User: How can a small protein cover a site that mixes greasy side chains, which favor burial, with polar and charged ones that need partners once water is displaced? The target is the bacterial regulatory protein ArsR, and the binder is a 93-residue helical miniprotein.

Target: MQMEERLAKIFKALAHPIRVKIVEKLSEGEKCVCELLEFVEYSQPNLSQHLKILKEAGIIEHRKIGQNIHYRIKNDIIKNILFGAKDLILQIHEFERM

Starting binder: GEEEAERKIQELEDAFIEQYAIIKFHAKKKGKDSSHPEVKEAVRELVKAIFEEAKELGLSKEAREELGRRIAEDVKDPELLEVVRATIEEVLQ

Here is the predicted structure of the unmutated complex.
């Protein structure tokens, strides 16, 4: 019950193109909310909801710096998960071309 | 306890700061400044939502007053600060 549900939570949090883009952007380093807004160009409710989902899954965390909120990757291991998924996608497409 | 109340206050203040920044970002994209009724209304609704959540989390009136002081300190724009302060007074009645 514990491990499989925890794994599902991670994958559910990544099961949206925007949340993948956010994680990839934050893999470059810590970003303020303003930087994320410029990058994803979403409405106010959408960005905060995506950030909340990623934070509740333990993928990202925030901290207050002055009058700004900053987000960062909580554990860099998530980068390996994204890389593995991309590699799998590329191998699938190679087979389909044959 | 006091430590859990502090954690909840900080979490709510952080949520306000984030949403406030988002409101200002979208206003700027639309060419609207802090005097625009739409911007003032968005900030008013944000404050109301924050304090509604504070009540749902069981924060005492004293804790909600402290939250209000912190939120007011986070707003530097004089016109929006006026909206924030008026709304805080309203929700603390």
């Amino acid at each position: 019950m514990q491990m499989e549900e925890r794994l599902a939570k991670i994958f559910k949090a990544l099961a949206h193109p925007i949340r993948v883009k956010i994680v990839e952007k934050l893999s470059e380093g810590e970003k303020c909310v303003c930087e994320l807004l410029e990058f994803v160009e979403y409405s106010q409710p959408n960005l905060s909801q995506h950030l909340k989902i990623l934070k509740e899954a333990g993928i990202i965390e925030h901290r207050k710096i002055g009058q700004n909120i900053h987000y960062r990757i909580k554990n860099d291991i998530i980068k390996n998960i994204l890389f593995g998924a991309k590699d799998l996608i590329l191998q699938i497409h190679e087979f389909e071309r044959m | 306890g006091e430590e859990e109340a502090e954690r909840k206050i900080q979490e709510l203040e952080d949520a306000f700061i984030e949403q406030y920044a988002i409101i200002k970002f979208h206003a700027k994209k639309k060419g609207k400044d802090s005097s625009h009724p739409e911007v003032k209304e968005a900030v008013r609704e944000l404050v109301k939502a924050i304090f509604e959540e504070a009540k749902e989390l069981g924060l005492s009136k004293e804790a909600r007053e402290e939250l209000g002081r912190r939120i007011a300190e986070d707003v530097k724009d004089p016109e929006l600060l006026e909206v924030v302060r008026a709304t805080i007074e309203e929700v603390l009645q």

Advisor: It has to match both kinds of chemistry. The binder's first helix lies across target residues ranging from nonpolar V33, L37 and I69 to polar S48, H62 and Y71, while its third helix reaches the target's charged K64. Every structure and effect on binding here is a computed estimate, not a measurement.

User: The first trial changes I to V at binder position 17, where the first helix rests against target K64, N68 and I69. Is that predicted to be neutral for binding?

Advisor: No, it is predicted to be beneficial. V17 keeps those neighbors and adds target Q67, while binder E18 now reaches target I69. The smaller branched side chain may let the helix settle closer. V17 is carried forward.

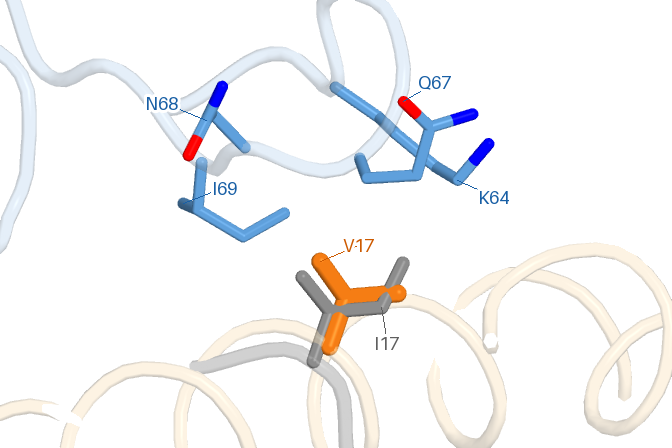
I to V at position 17 beside target K64, Q67, N68 and I69, with the old side chain gray, the new one orange and target residues blue. These views use one predicted model apiece and draw its polar contacts as dashes; a bond that most other predictions lack is treated as absent in the text.

User: Binder E18 touches target V33, I69 and Y71 and hydrogen-bonds to S48 and Y71. True or false: with E to Q at position 18, predicted binding falls below the best design so far.

Advisor: False; it is expected to bind about as well. Q18 loses the packing against target Y71 but keeps both hydrogen bonds, suggesting that they need no negative charge. E18 stays.

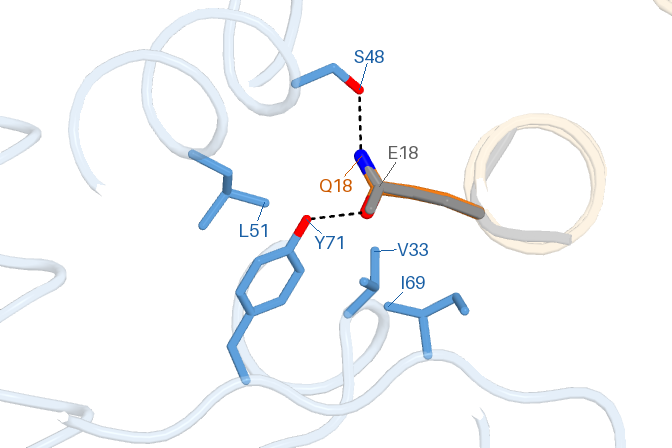
E to Q at position 18, with target V33, S48, I69 and Y71.

User: Binder Q19 also hydrogen-bonds to target S48. Estimate whether Q to Y at position 19 improves, impairs or maintains binding.

Advisor: It likely impairs binding severely, so Q19 stays. The complex is too uncertain for its contacts to be read, but a bulky ring may not fit where the flexible amide does.

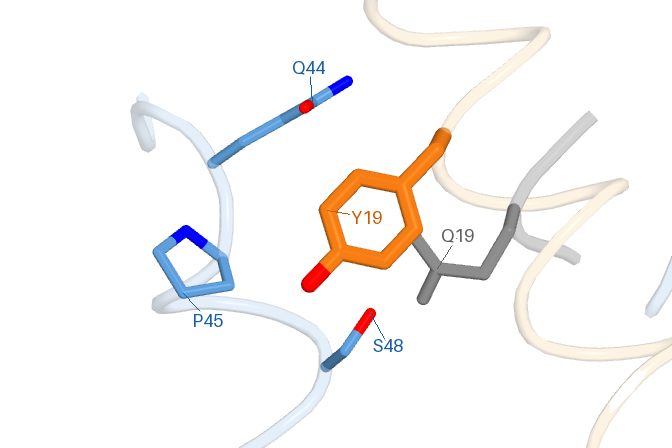
Q to Y at position 19, near target Q44, P45 and S48.

User: Next come Q to E at position 10, E to Y at 18 and Q to H at 19. Binder Q10 grazes target K64, while the other two share target S48. Does the combination compromise predicted recognition?

Advisor: Yes, predicted recognition is badly compromised, and the set is dropped. No reliable binding arrangement emerges. Disturbing both partners of target S48 is a plausible cause, though no single mutation can be blamed.

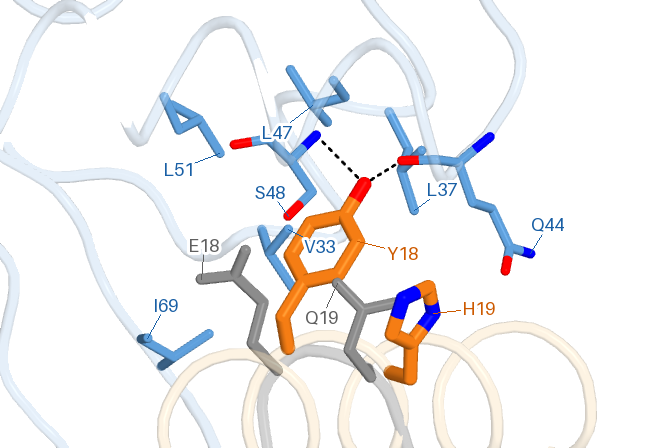
E to Y at position 18 and Q to H at 19, with target V33, L37, S48 and I69.

User: Binder A21, on the first helix, makes no lasting target contact. Is A to I at position 21 a neutral change?

Advisor: No, predicted binding improves. I21 reaches target N68, although binder V17 loses that contact and binder E18 loses target I69. The larger nonpolar side chain probably fills space that alanine leaves empty. I21 joins V17 in the best design so far.

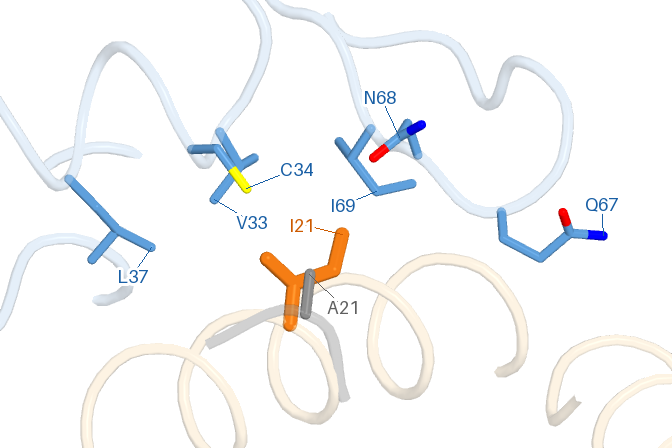
A to I at position 21, among target V33, C34, L37 and N68.

User: Now take Q to D at position 10, V to R at 17 and I to S at 21. Binder Q10 skims target K64, V17 meets target K64 and I69, and I21 meets target N68. True or false: binding weakens.

Advisor: True, it is predicted to bind far less well, with no dependable placement, and the set is discarded. Arginine near target K64 could bring crowding and repulsion, and serine gives up nonpolar surface, but these effects are not separated.

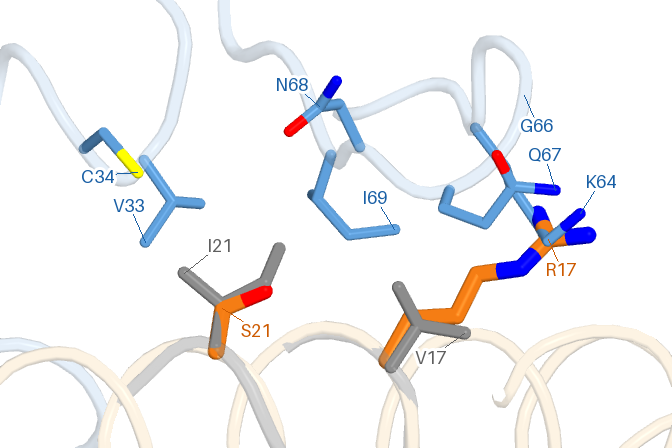
I to S at position 21 and V to R at 17, overlaid on the earlier design's pose, near target K64, N68 and I69.

User: What is your estimate for Q to R at position 10 alone, where the first helix only brushes target K64?

Advisor: It likely maintains binding. R10 finds no steady partner, so this position seems peripheral. Q10 stays.

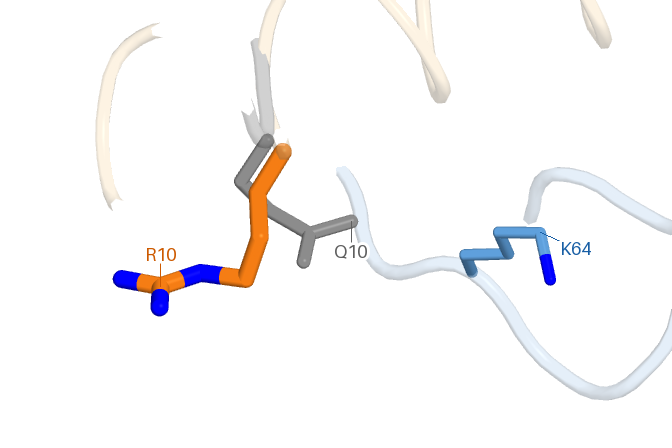
Q to R at position 10, with target K64.

User: Farther along that helix, binder F25 lies against target L37 and E38. Does F to W at position 25 compromise recognition?

Advisor: No, predicted recognition is essentially unaffected. W25 keeps both neighbors, touches target Y42 and hydrogen-bonds to target E38, while binder I21 gains target V33. These added contacts bring no clear benefit, for reasons the structure doesn't reveal. F25 stays.

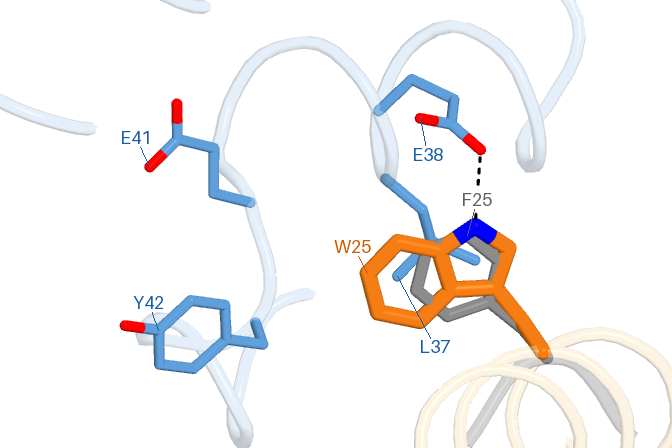
F to W at position 25, beside target L37, E38 and Y42.

User: Binder E18 currently touches target V33 and Y71 and hydrogen-bonds to S48 and Y71. Is E to S at position 18 neutral?

Advisor: No, it is predicted to be highly detrimental, leaving the binder's placement unresolved. Serine is probably too short to bridge target S48 and Y71 as glutamate and glutamine do. It is not kept.

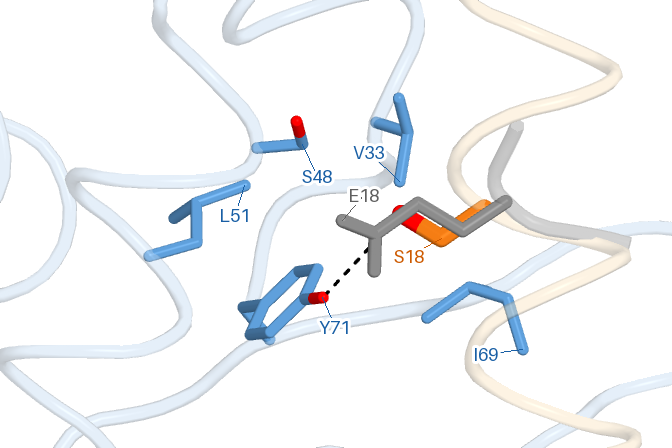
E to S at position 18, with target V33, S48 and Y71.

User: One helical turn away, binder I22 leans on target L37. True or false: with I to N at position 22, the binder no longer binds as well.

Advisor: True, predicted binding is much weaker, and no convincing complex forms. Asparagine is similar in size but polar, so it likely makes a poor partner for leucine. I22 stays.

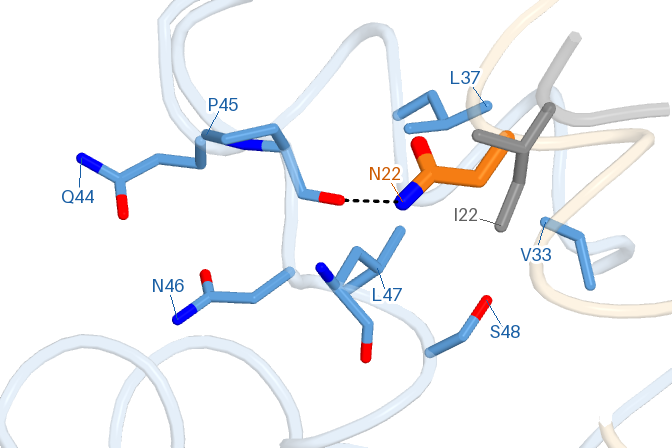
I to N at position 22, near target V33, L37, Q44 and S48.

User: Consider Q to Y at position 10, Q to S at 19 and D to N at 74. Binder Q10 grazes target K64, Q19 bonds to target S48, and D74, on the third helix, forms a salt bridge with target K64. Is binding improved, impaired or maintained?

Advisor: Likely greatly impaired, and the set is dropped. With no trustworthy structure, the cause is uncertain: serine may fall short of target S48, and asparagine lacks the charge for a salt bridge.

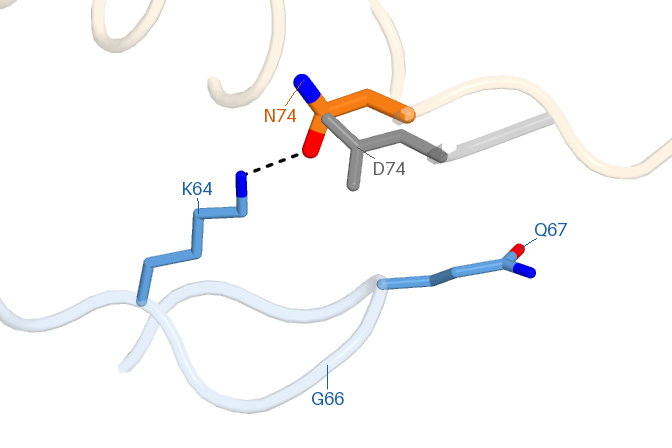
D to N at position 74, with target K64, G66 and Q67.

User: Does F to Y at position 25, the ring against target L37 and E38, compromise recognition?

Advisor: No, modelled recognition is about the same. Y25 keeps both contacts, suggesting that the aromatic surface shared by F, W and Y is sufficient. F25 remains.

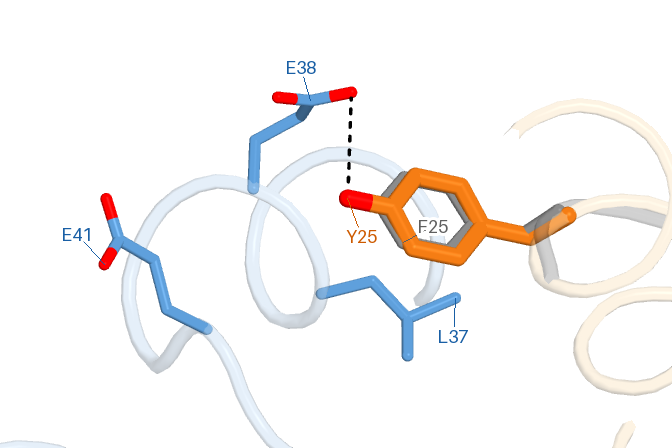
F to Y at position 25, beside target L37, E38 and E41.

User: This trial combines E to Q at position 18, Q to E at 19 and I to L at 88. The first two hydrogen-bond to target S48, with 18 also engaging target V33 and Y71. Binder I88, on the fourth helix, has no steady target contact. Is the combination neutral?

Advisor: No, it is predicted to be beneficial, and all three mutations enter the best design so far. Q18 and E19 keep the same partners and L88 gains none, so contacts don't explain the gain. Q18 alone is neutral in an earlier design; relocating the charge or altering the binder's own packing might help, but neither is isolated.

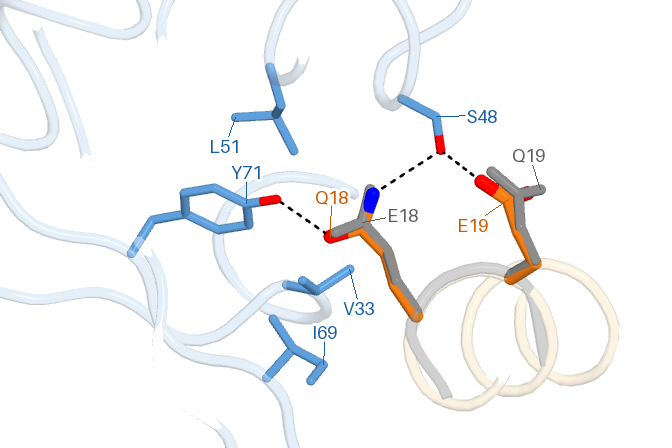
E to Q at position 18 and Q to E at 19, with target V33, S48 and Y71.

User: In this new background, binder I22 still touches target L37. True or false: I to N at position 22 weakens binding here.

Advisor: True, it is again expected to bind far less well, with no settled arrangement. The repeat supports a need for nonpolar contact with target L37, and I22 is retained.

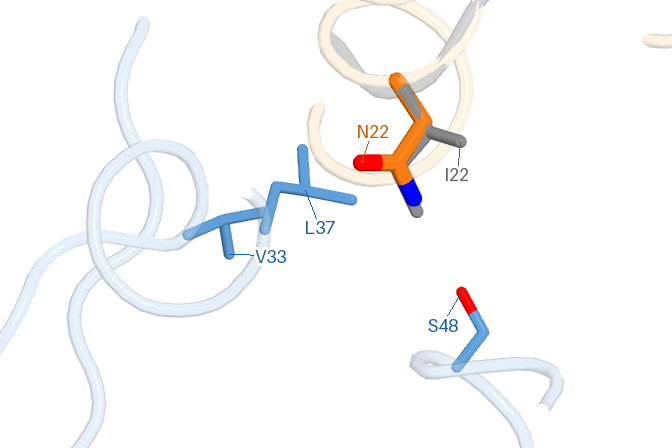
I to N at position 22, overlaid on the earlier design's pose, with target V33, L37 and S48.

User: Binder E13 and D74 both form salt bridges with target K64, and binder K76, in a loop, brushes target Q67. Estimate the effect of E to Q at position 13, D to E at 74 and K to A at 76.

Advisor: They likely maintain binding. Q13 only skims target K64 and A76 has no lasting contact, but E74 preserves a salt bridge. One acidic partner may be enough for that lysine. The set is not adopted.

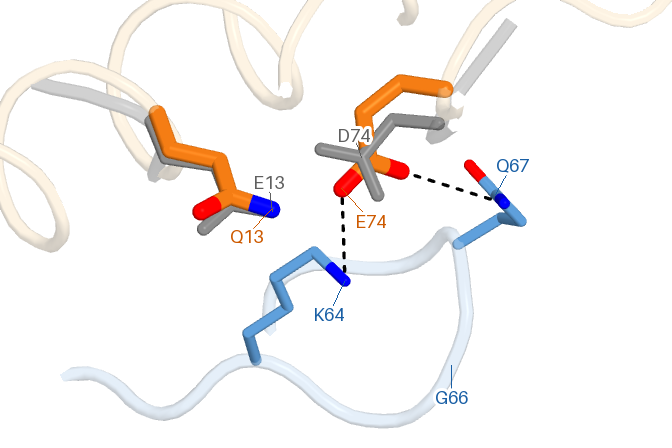
D to E at position 74 and E to Q at 13, near target K64, G66 and Q67.

User: Binder E11 forms a salt bridge with target K55, I22 meets target L37, and binder H26 now has no steady partner. Do E to Q at position 11, I to M at 22 and H to Y at 26 compromise recognition?

Advisor: Yes, predicted recognition is compromised, and none is kept. M22 touches target L37, L47 and S48; Y26 meets target L37 and Y42 and hydrogen-bonds to the Q44 backbone; binder V17 regains target N68. However, Q11 loses the salt bridge. That loss, or strain from fitting longer side chains, may outweigh the additions.

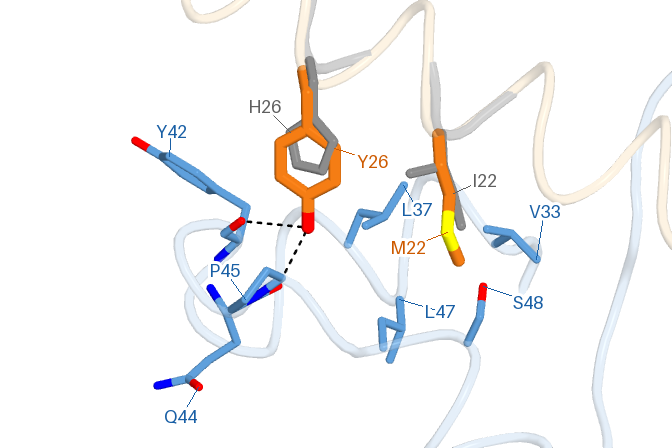
I to M at position 22 and H to Y at 26, among target L37, Y42, Q44, L47 and S48.

User: Binder E73, on the third helix, makes glancing contact with target Q67. Is E to L at position 73 neutral?

Advisor: Yes, it is predicted to be neutral. L73 makes equally faint contact, probably too little for its chemistry to matter. E73 stays.

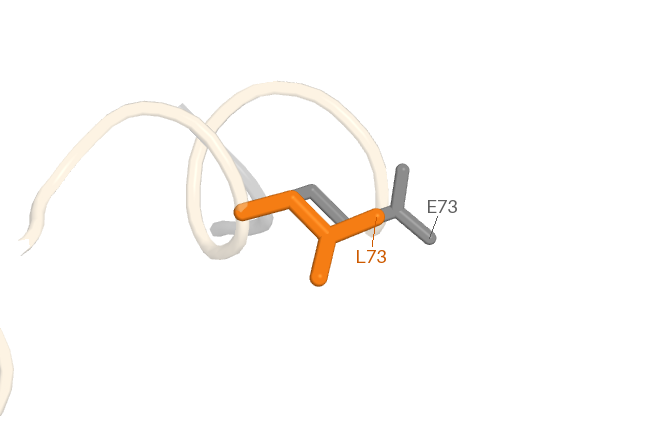
E to L at position 73, with no target residue close enough to draw.

User: Binder K76 just reaches target Q67 from its loop. True or false: K to D at position 76 weakens binding.

Advisor: False; computed binding is about as good. D76 has no steady target contact, which may explain why reversing the charge matters so little. K76 stays.

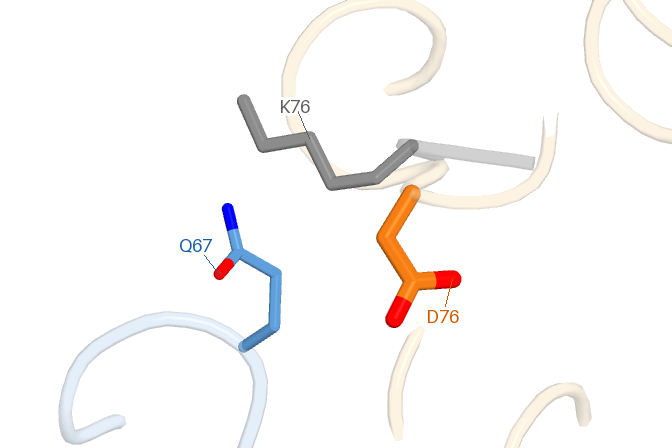
K to D at position 76, with target Q67.

User: Which design is best overall?

Advisor: It carries I to V at position 17, E to Q at 18, Q to E at 19, A to I at 21 and I to L at 88. It is predicted to bind far better than the starting binder, with a confidently modelled interface.

Final binder: GEEEAERKIQELEDAFVQEYIIIKFHAKKKGKDSSHPEVKEAVRELVKAIFEEAKELGLSKEAREELGRRIAEDVKDPELLEVVRATLEEVLQ

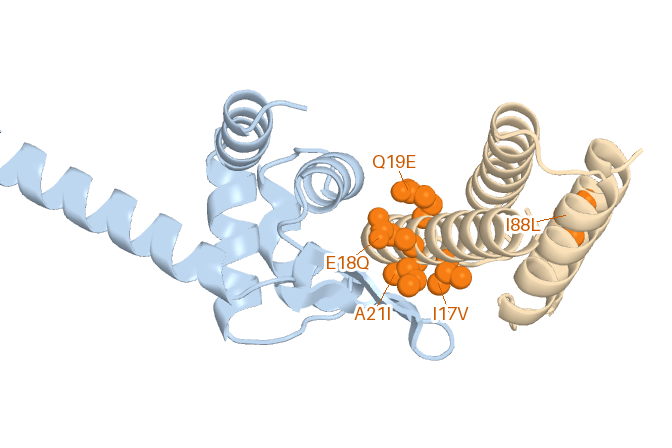
The final complex, with the target pale blue, the binder pale orange and side chains that differ from the start as orange spheres.

User: What does this target want from a binder?

Advisor: The predictions favor a first helix with a nonpolar stripe: compact V17 against target K64 and I69, I21 against target N68, I22 against target L37, and an aromatic ring at 25 over target L37 and E38. Alongside it, they favor long polar side chains at binder positions 18 and 19, both bonding to target S48 and 18 also to target Y71. Acidic residues complete the modelled interface, with binder E11 at target K55, D14 at target H62, and E13 and D74 at target K64, where one acid may suffice.

The predictions argue against serine at binder position 18, tyrosine at 19 and polar asparagine at 22. Positions 10, 73 and 76 tolerate the single mutations tried, and extra contacts alone do not ensure better predicted binding.